# Fitting a minibinder to a tail fiber assembly protein

How can a small helical protein cover a greasy patch while accommodating the acidic side chains around it? That is the problem posed by this largely helical site on a tail fiber assembly protein from Enterobacterales. Every structure and outcome here comes from a computational prediction, and no binding has been measured.

Target sequence: MSVDYVGAIRDGFTAIKPLTSFDKWDGSKWVTDTEAQQAARIAEVTNQKTMLMAEATTMIAPLQDAKDGGYIDEEDIPVLTAWQKYRYALTKVDAAKPVWPERPA

Starting binder: SEKMKKWLIKIIFMNLAIFVKKAGDKEVEKLAKSVKNMVEEGKSAKEIRKEAEKLKDYVLKVLKGDKKAEQYVKYFKIALERFFELQ

Computed backbone of the complex, before any changes:
Amino acid sequence: MSVDYVGAIRDGFTAIKPLTSFDKWDGSKWVTDTEAQQAARIAEVTNQKTMLMAEATTMIAPLQDAKDGGYIDEEDIPVLTAWQKYRYALTKVDAAKPVWPERPA
Amino acid sequence: SEKMKKWLIKIIFMNLAIFVKKAGDKEVEKLAKSVKNMVEEGKSAKEIRKEAEKLKDYVLKVLKGDKKAEQYVKYFKIALERFFELQ
Repeated sequence: MSVDYVGAIRDGFTAIKPLTSFDKWDGSKWVTDTEAQQAARIAEVTNQKTMLMAEATTMIAPLQDAKDGGYIDEEDIPVLTAWQKYRYALTKVDAAKPVWPERPA
Repeated sequence: SEKMKKWLIKIIFMNLAIFVKKAGDKEVEKLAKSVKNMVEEGKSAKEIRKEAEKLKDYVLKVLKGDKKAEQYVKYFKIALERFFELQ
């Protein structure tokens, strides 16, 4: 990611560069903005959770339709069940402290 | 895994059938059949994506405002990209 930064120069001195992409200038020194850092981690986990939920749904939806319609192949019933259990486990993932369920085969 | 690839192909084809049924449109049917044939023939991801994009555009045009159709287009794209990743 390209960061367009224009810090502290207006005061006629050059501050020590930020140590992380989440540091902010407090008027005299760079400090880690722990809230911004945690928010970024939560957003990343939330995006991953969303992607995995979508993948699970792509497997579930047509199989569920086939089951509801009475034409599902017998061998696909355990596949549907495994993905349903996985998607349910994903709903429980805490974005602040993620513990990921194992994806079906 | 080979088993996962077979399941993804099955999901892709079930989505194509859903598009044909919901749209009731000859061009959608033609494009869905074309995508199906390309997957069966082992065409490249680039070739299949190009055809799938045309299909998506037609499905969304014919079924404008149909939120269920929009969701199945999303599922179709996800399944297709996962299939390409396992090639």

The binder meets the target with helices 1 and 4. Each mutant is compared with the parent sequence, meaning the best design so far.

## K10->L, I78->F and R82->G

Problem: Binder K10 forms salt bridges with target D73 and D76, and I78 rests against target A54 and T58. Binder R82 pairs with target E55, near the like charge of target R103. What happens when all three change?

Solution: Computed binding goes down, and the binder cannot be placed reliably. Lost charge pairs or a helix-loosening glycine could be responsible, but the effects cannot be separated.

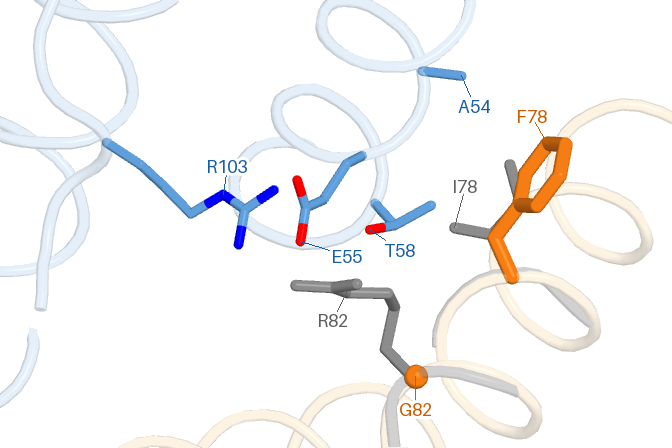
I78->F and R82->G, overlaid on the parent's pose, with old side chains gray, new ones orange and target A54, E55, T58 and R103 blue. Dashes in these pictures mark polar contacts in a single prediction; the description keeps to bonds found in a majority of the models.

## R82->L

Problem: On helix 4, binder R82 is attracted by target E55 and may be repelled by target R103. How does an uncharged leucine fare?

Solution: This mutant is a poorer predicted binder, with no dependable pose. In this sequence, the salt bridge may be worth more than the repulsion costs.

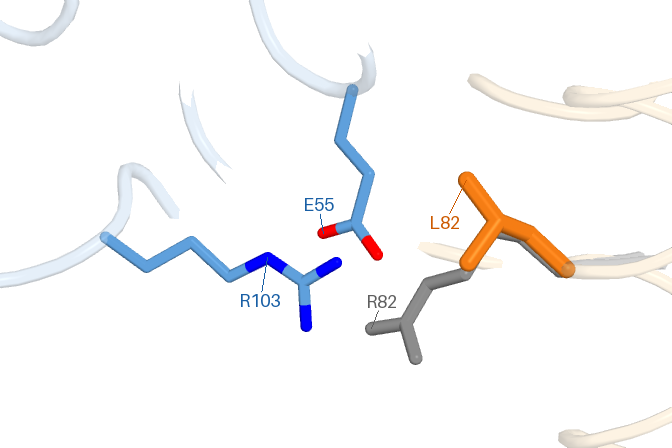
R82->L beside target E55 and R103.

## W7->L

Problem: On helix 1, binder W7 lies against target M59, V79 and A105. What does trading its broad ring for leucine do?

Solution: It is predicted to strengthen binding greatly, and L7 enters the parent sequence. Leucine keeps target M59 and V79 and reaches W83 in place of A105, suggesting that it settles more comfortably into this hydrophobic patch.

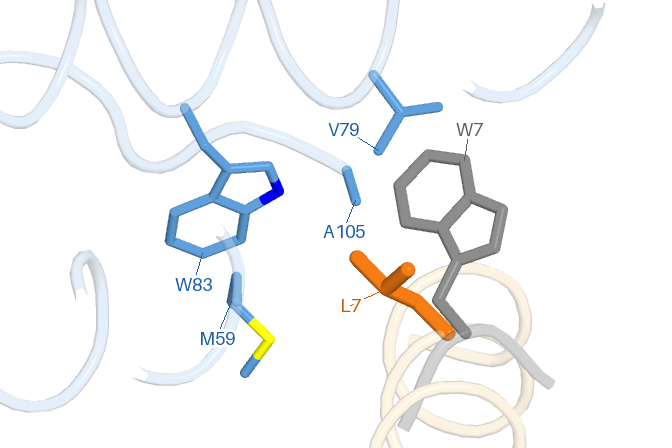
W7->L among target M59, V79, W83 and A105.

## V39->I

Problem: Binder V39, on helix 2, has no lasting contact with the target. Does an extra carbon matter?

Solution: Computed binding is about the same, and valine stays. Isoleucine also makes no consistent contact, which probably explains the indifference.

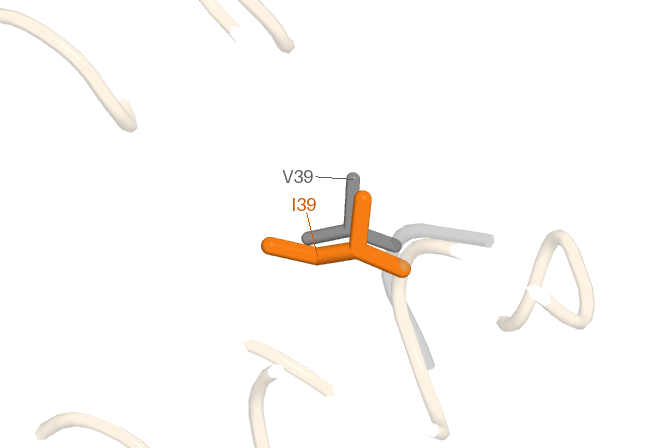
V39->I, with no target residue close enough to draw.

## L7->I

Problem: Binder L7 touches target M59, V79 and W83. Can its isomer do the same job?

Solution: Isoleucine is strongly disfavored by the calculation. It keeps target M59 and V79 but misses W83, while binder Y72 loses its packing and backbone hydrogen bond with target A61. Branching nearer the backbone may spoil the fit and shift the whole binder.

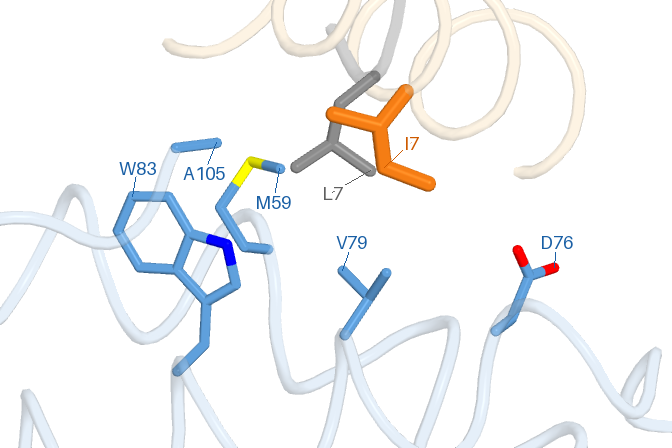
L7->I with target M59, D76, V79, W83 and A105.

## K56->R, R82->L and E85->R

Problem: Binder R82 pairs with target E55, while binder K56 (helix 3) and E85 (helix 4) have no regular partner on the target. What does this combination do?

Solution: Computed binding goes up, and all three replacements join the parent sequence. Binder L82 lies against target E55, as binder I78 now does too. Since R82->L was disfavored in the starting binder, context evidently matters. Perhaps E85->R restores positive charge near the acidic surface, but no single replacement can take the credit.

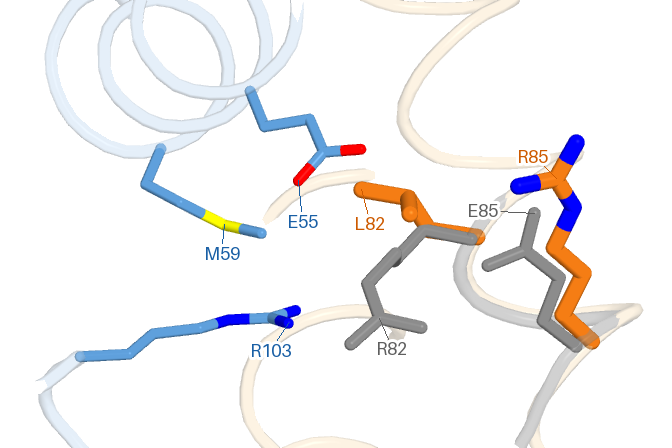
R82->L and E85->R with target E55, M59 and R103.

## I11->K, Y75->H and L82->M

Problem: Binder I11 contacts target T58, M59, P62 and L63. Binder Y75 covers target T57, T58 and A61, and L82 meets target E55. How does the site respond to replacing them?

Solution: The mutant is a far poorer predicted binder, and its placement is uncertain. Burying a lysine's charge among largely nonpolar neighbors is a plausible cause, though it is not tested alone.

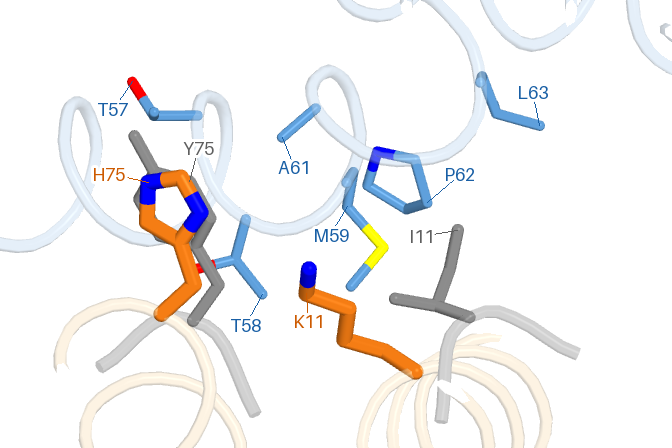
I11->K and Y75->H with target T57, T58, M59, A61, P62 and L63.

## K10->I, A17->L and Y75->I

Problem: Binder K10 pairs with target D73 and D76, A17 has no stable contact, and Y75 lies over target T57, T58 and A61. What if all become branched hydrocarbons?

Solution: Computed binding drops sharply, and no trustworthy pose emerges. Losing the salt bridges or the aromatic ring might explain this, although the larger residue at binder position 17 could contribute.

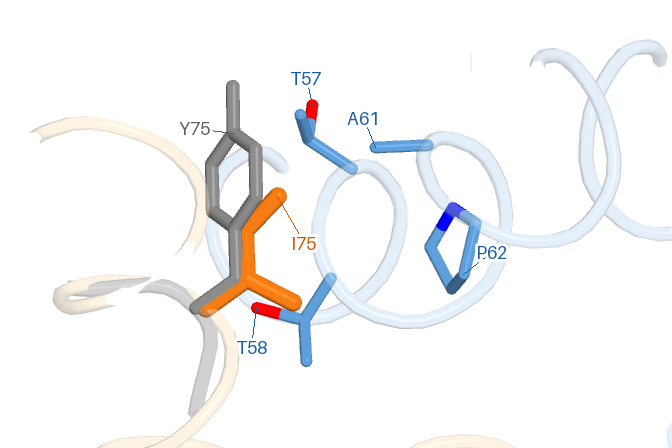
Y75->I, overlaid on the parent's pose, with target T57, T58, A61 and P62.

## N15->Y

Problem: On helix 1, binder N15 only grazes target P62. What follows from putting a large aromatic side chain here?

Solution: The replacement is predicted to boost binding and is carried forward. Y15 presses against target T58 and P62 and hydrogen-bonds to the T58 backbone. Binder Y72 gives up its hydrogen bond to target A61 and its contact with P62, but the new interactions apparently outweigh that loss.

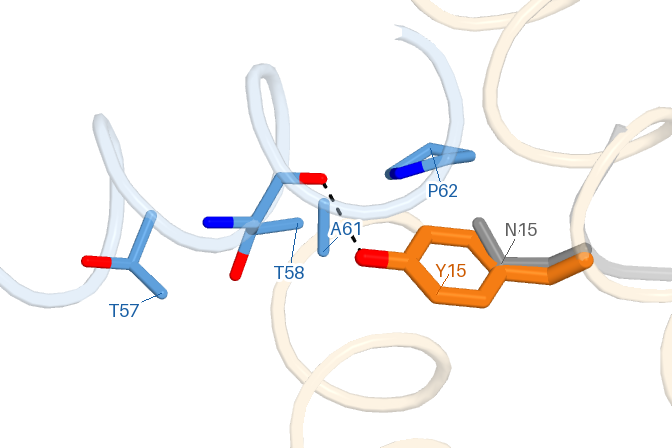
N15->Y with target T57, T58, A61 and P62.

## L7->F, L8->F and M14->Q

Problem: Along binder helix 1, L7 touches target M59, V79 and W83, L8 touches target M59, and M14 touches target P62 and L63. How do two rings and an amide compare?

Solution: Together they are predicted to weaken binding. F7 adds target L63 and F8 keeps target M59, but Q14 loses target L63, and binder M4 leaves target M59 and W83. Crowding, or a polar group on a greasy surface, may be the cause.

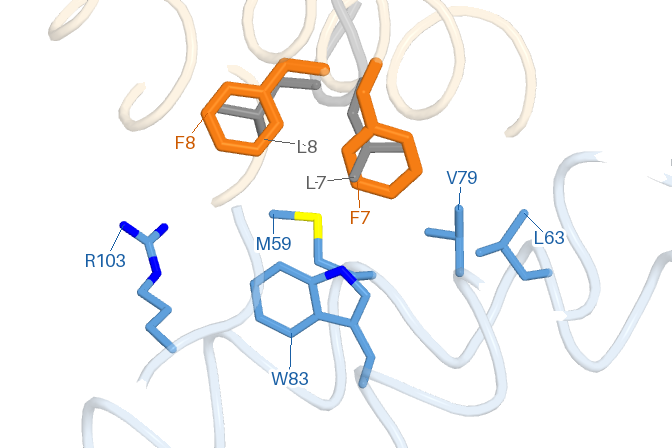
L7->F and L8->F with target M59, L63, V79, W83 and R103.

## E41->K

Problem: Binder E41, on helix 2, makes no sustained target contact. Does reversing its charge register with an acidic site?

Solution: Predicted binding hardly moves, so E41 remains. The lysine finds no partner either, and is presumably too distant to matter.

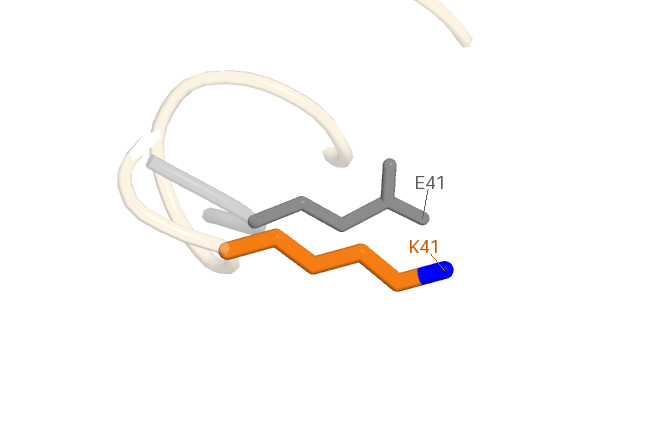
E41->K, with no target residue within drawing range.

## V39->I in the current parent sequence

Problem: Binder V39 still lies outside the interface, but the parent sequence has changed. Does isoleucine behave differently now?

Solution: Computed binding again holds level, and valine is retained. As before, I39 forms no persistent contact with the target.

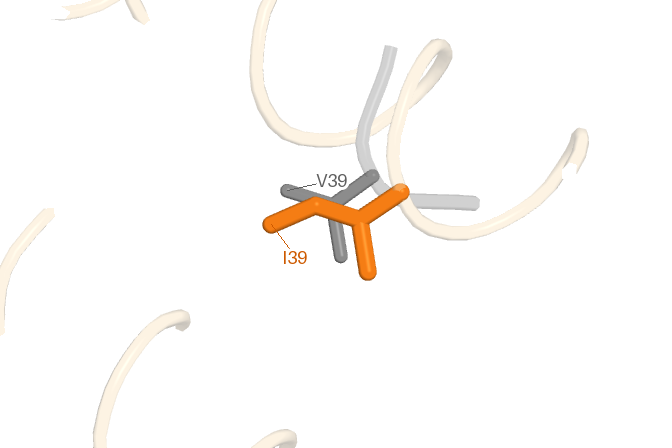
V39->I, shown without any nearby target residue.

## K68->R

Problem: On helix 4, binder K68 forms a salt bridge with target D65. What does a different positive group do?

Solution: The mutant is a comparable predicted binder and is not adopted. Arginine preserves the bridge, so either side chain seems able to reach.

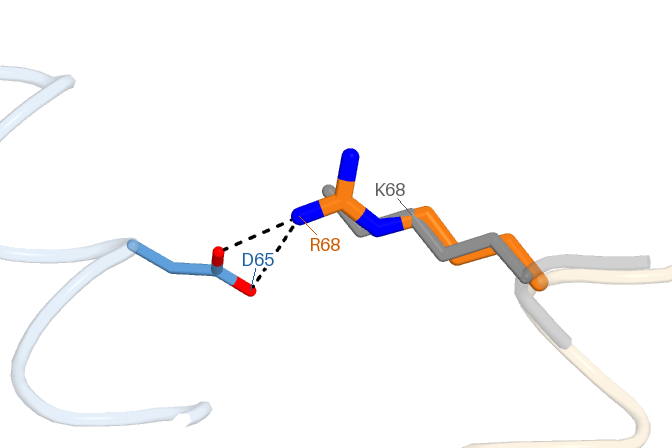
K68->R beside target D65.

## K68->I

Problem: What if binder K68, the partner of target D65, loses its charge altogether?

Solution: Predicted binding is essentially unchanged, and lysine stays. The bridge disappears, with no regular contact in its place. This pair may contribute little, as is common when water competes for exposed charges.

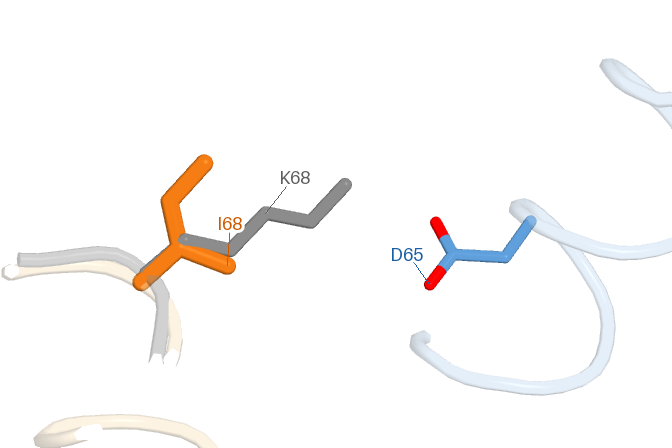
K68->I with target D65.

## F13->D, Y72->F and L82->R

Problem: Binder F13 has no consistent target contact. Binder Y72 touches target A61 and D65, hydrogen-bonding to the latter, and L82 rests on target E55. What comes of changing all three?

Solution: The set is predicted to diminish binding greatly, leaving no reliable pose to inspect. Phenylalanine lacks the hydroxyl that bonds to target D65, and aspartate could unsettle helix 1 or repel the acidic site. The returning arginine cannot be excluded either.

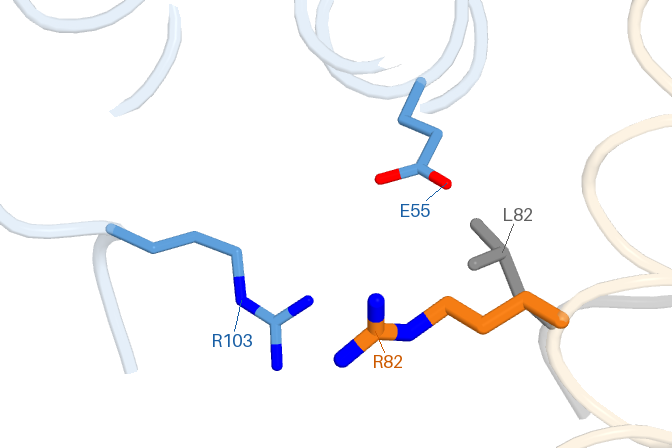
L82->R, overlaid on the parent's pose, with target E55 and R103.

## E27->K

Problem: Binder E27, on helix 2, has no fixed partner on the target. What does a charge reversal do here?

Solution: The calculation shows no real preference, so glutamate is kept. K27 likewise stays out of the interface, the likely reason.

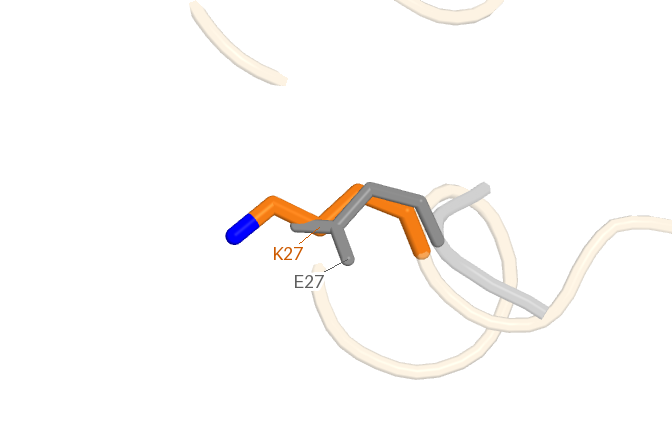
E27->K, with no target residue near enough to show.

## L7->F

Problem: Binder L7 nestles against target M59, V79 and W83. How does phenylalanine do by itself?

Solution: Computed binding is much the same, and leucine remains. F7 keeps those contacts and adds target L63, while binder I78 gains target A54 and binder M4 loses target M59. These shifts may cancel. The earlier triple mutant's decline therefore probably involves L8->F or M14->Q, alone or in combination.

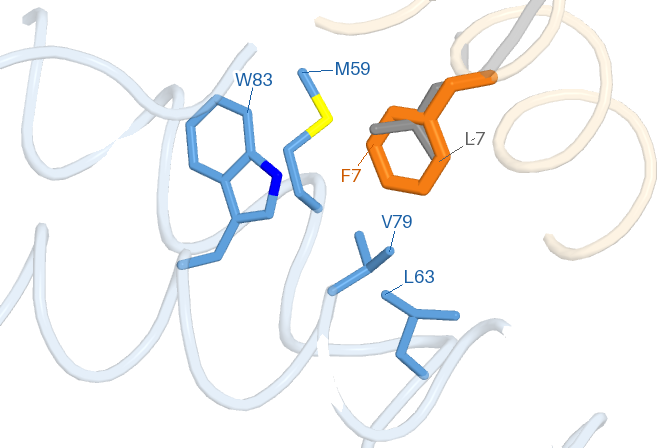
L7->F among target M59, L63, V79 and W83.

## K3->A

Problem: Near the start of helix 1, binder K3 leans on target A105. What is the effect of trimming it?

Solution: Predicted binding stays about level, and K3 is retained. Alanine lets go of the target's last residue, suggesting that this contact is dispensable.

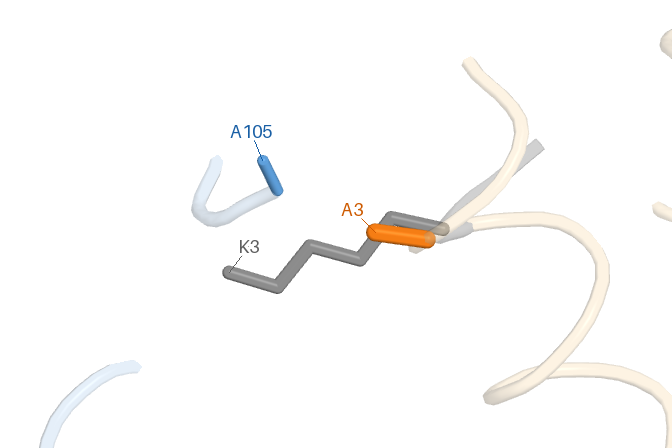
K3->A with target A105.

## Y75->H

Problem: Binder Y75 spans target T57, T58 and A61. How does a smaller, more polar ring compare?

Solution: It is neither favored nor disfavored by the calculation, so tyrosine stays. H75 loses target A61 but keeps T57 and T58, and a new hydrogen bond to T58 may compensate. This points toward I11->K or L82->M in the earlier mutant containing H75, although the parent sequence was different then.

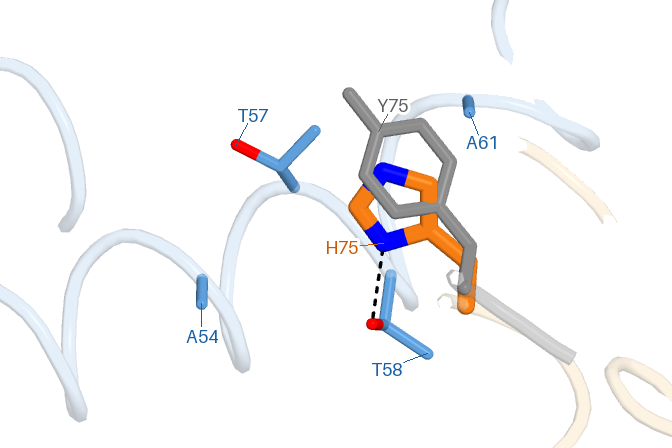
Y75->H with target A54, T57, T58 and A61.

## What the target wants from a binder

The best design overall carries W7->L, N15->Y, K56->R, R82->L and E85->R. It is a far better predicted binder than the start, and its interface is modelled with confidence.

Final binder: SEKMKKLLIKIIFMYLAIFVKKAGDKEVEKLAKSVKNMVEEGKSAKEIRKEAEKLRDYVLKVLKGDKKAEQYVKYFKIALELFFRLQ

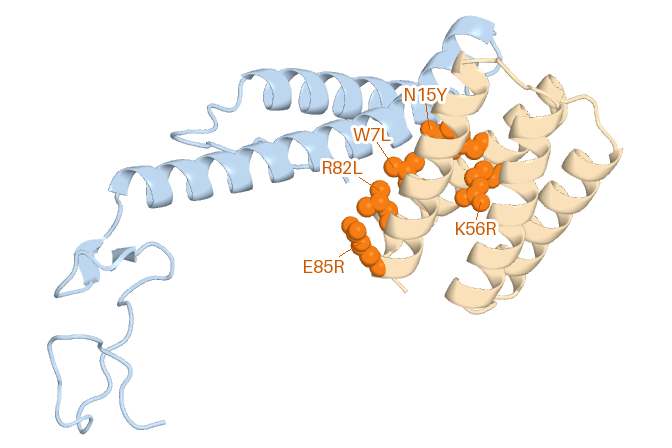
The final complex, with the target pale blue, the binder pale orange and side chains that differ from the start as orange spheres.

The predictions favor a nonpolar face on binder helix 1, where M4, L7, L8, I11 and M14 together cover target M59, P62, L63, V79 and W83. Binder position 7 suits leucine or phenylalanine, both of which reach target W83. At position 15, tyrosine adds packing and a hydrogen bond to the backbone of target T58.

On binder helix 4, Y72 hydrogen-bonds to target D65, position 75 accepts tyrosine or histidine, and I78 and L82 lie against target E55. Positive residues meet the acidic rim. In the final model, binder K10 pairs with target D73, E75 and D76, and binder R85, which had no steady partner when introduced, pairs with target E55. Neither is tested alone, and the bridge from binder K68 appears optional.

The calculations argue against tryptophan or isoleucine at binder position 7. More tentatively, they discourage putting charged or polar groups at positions 11 and 14, stripping K10 or the Y72 hydroxyl, and removing R82 without a positive charge nearby. The replacements tried on helix 2 leave predicted binding about where it was.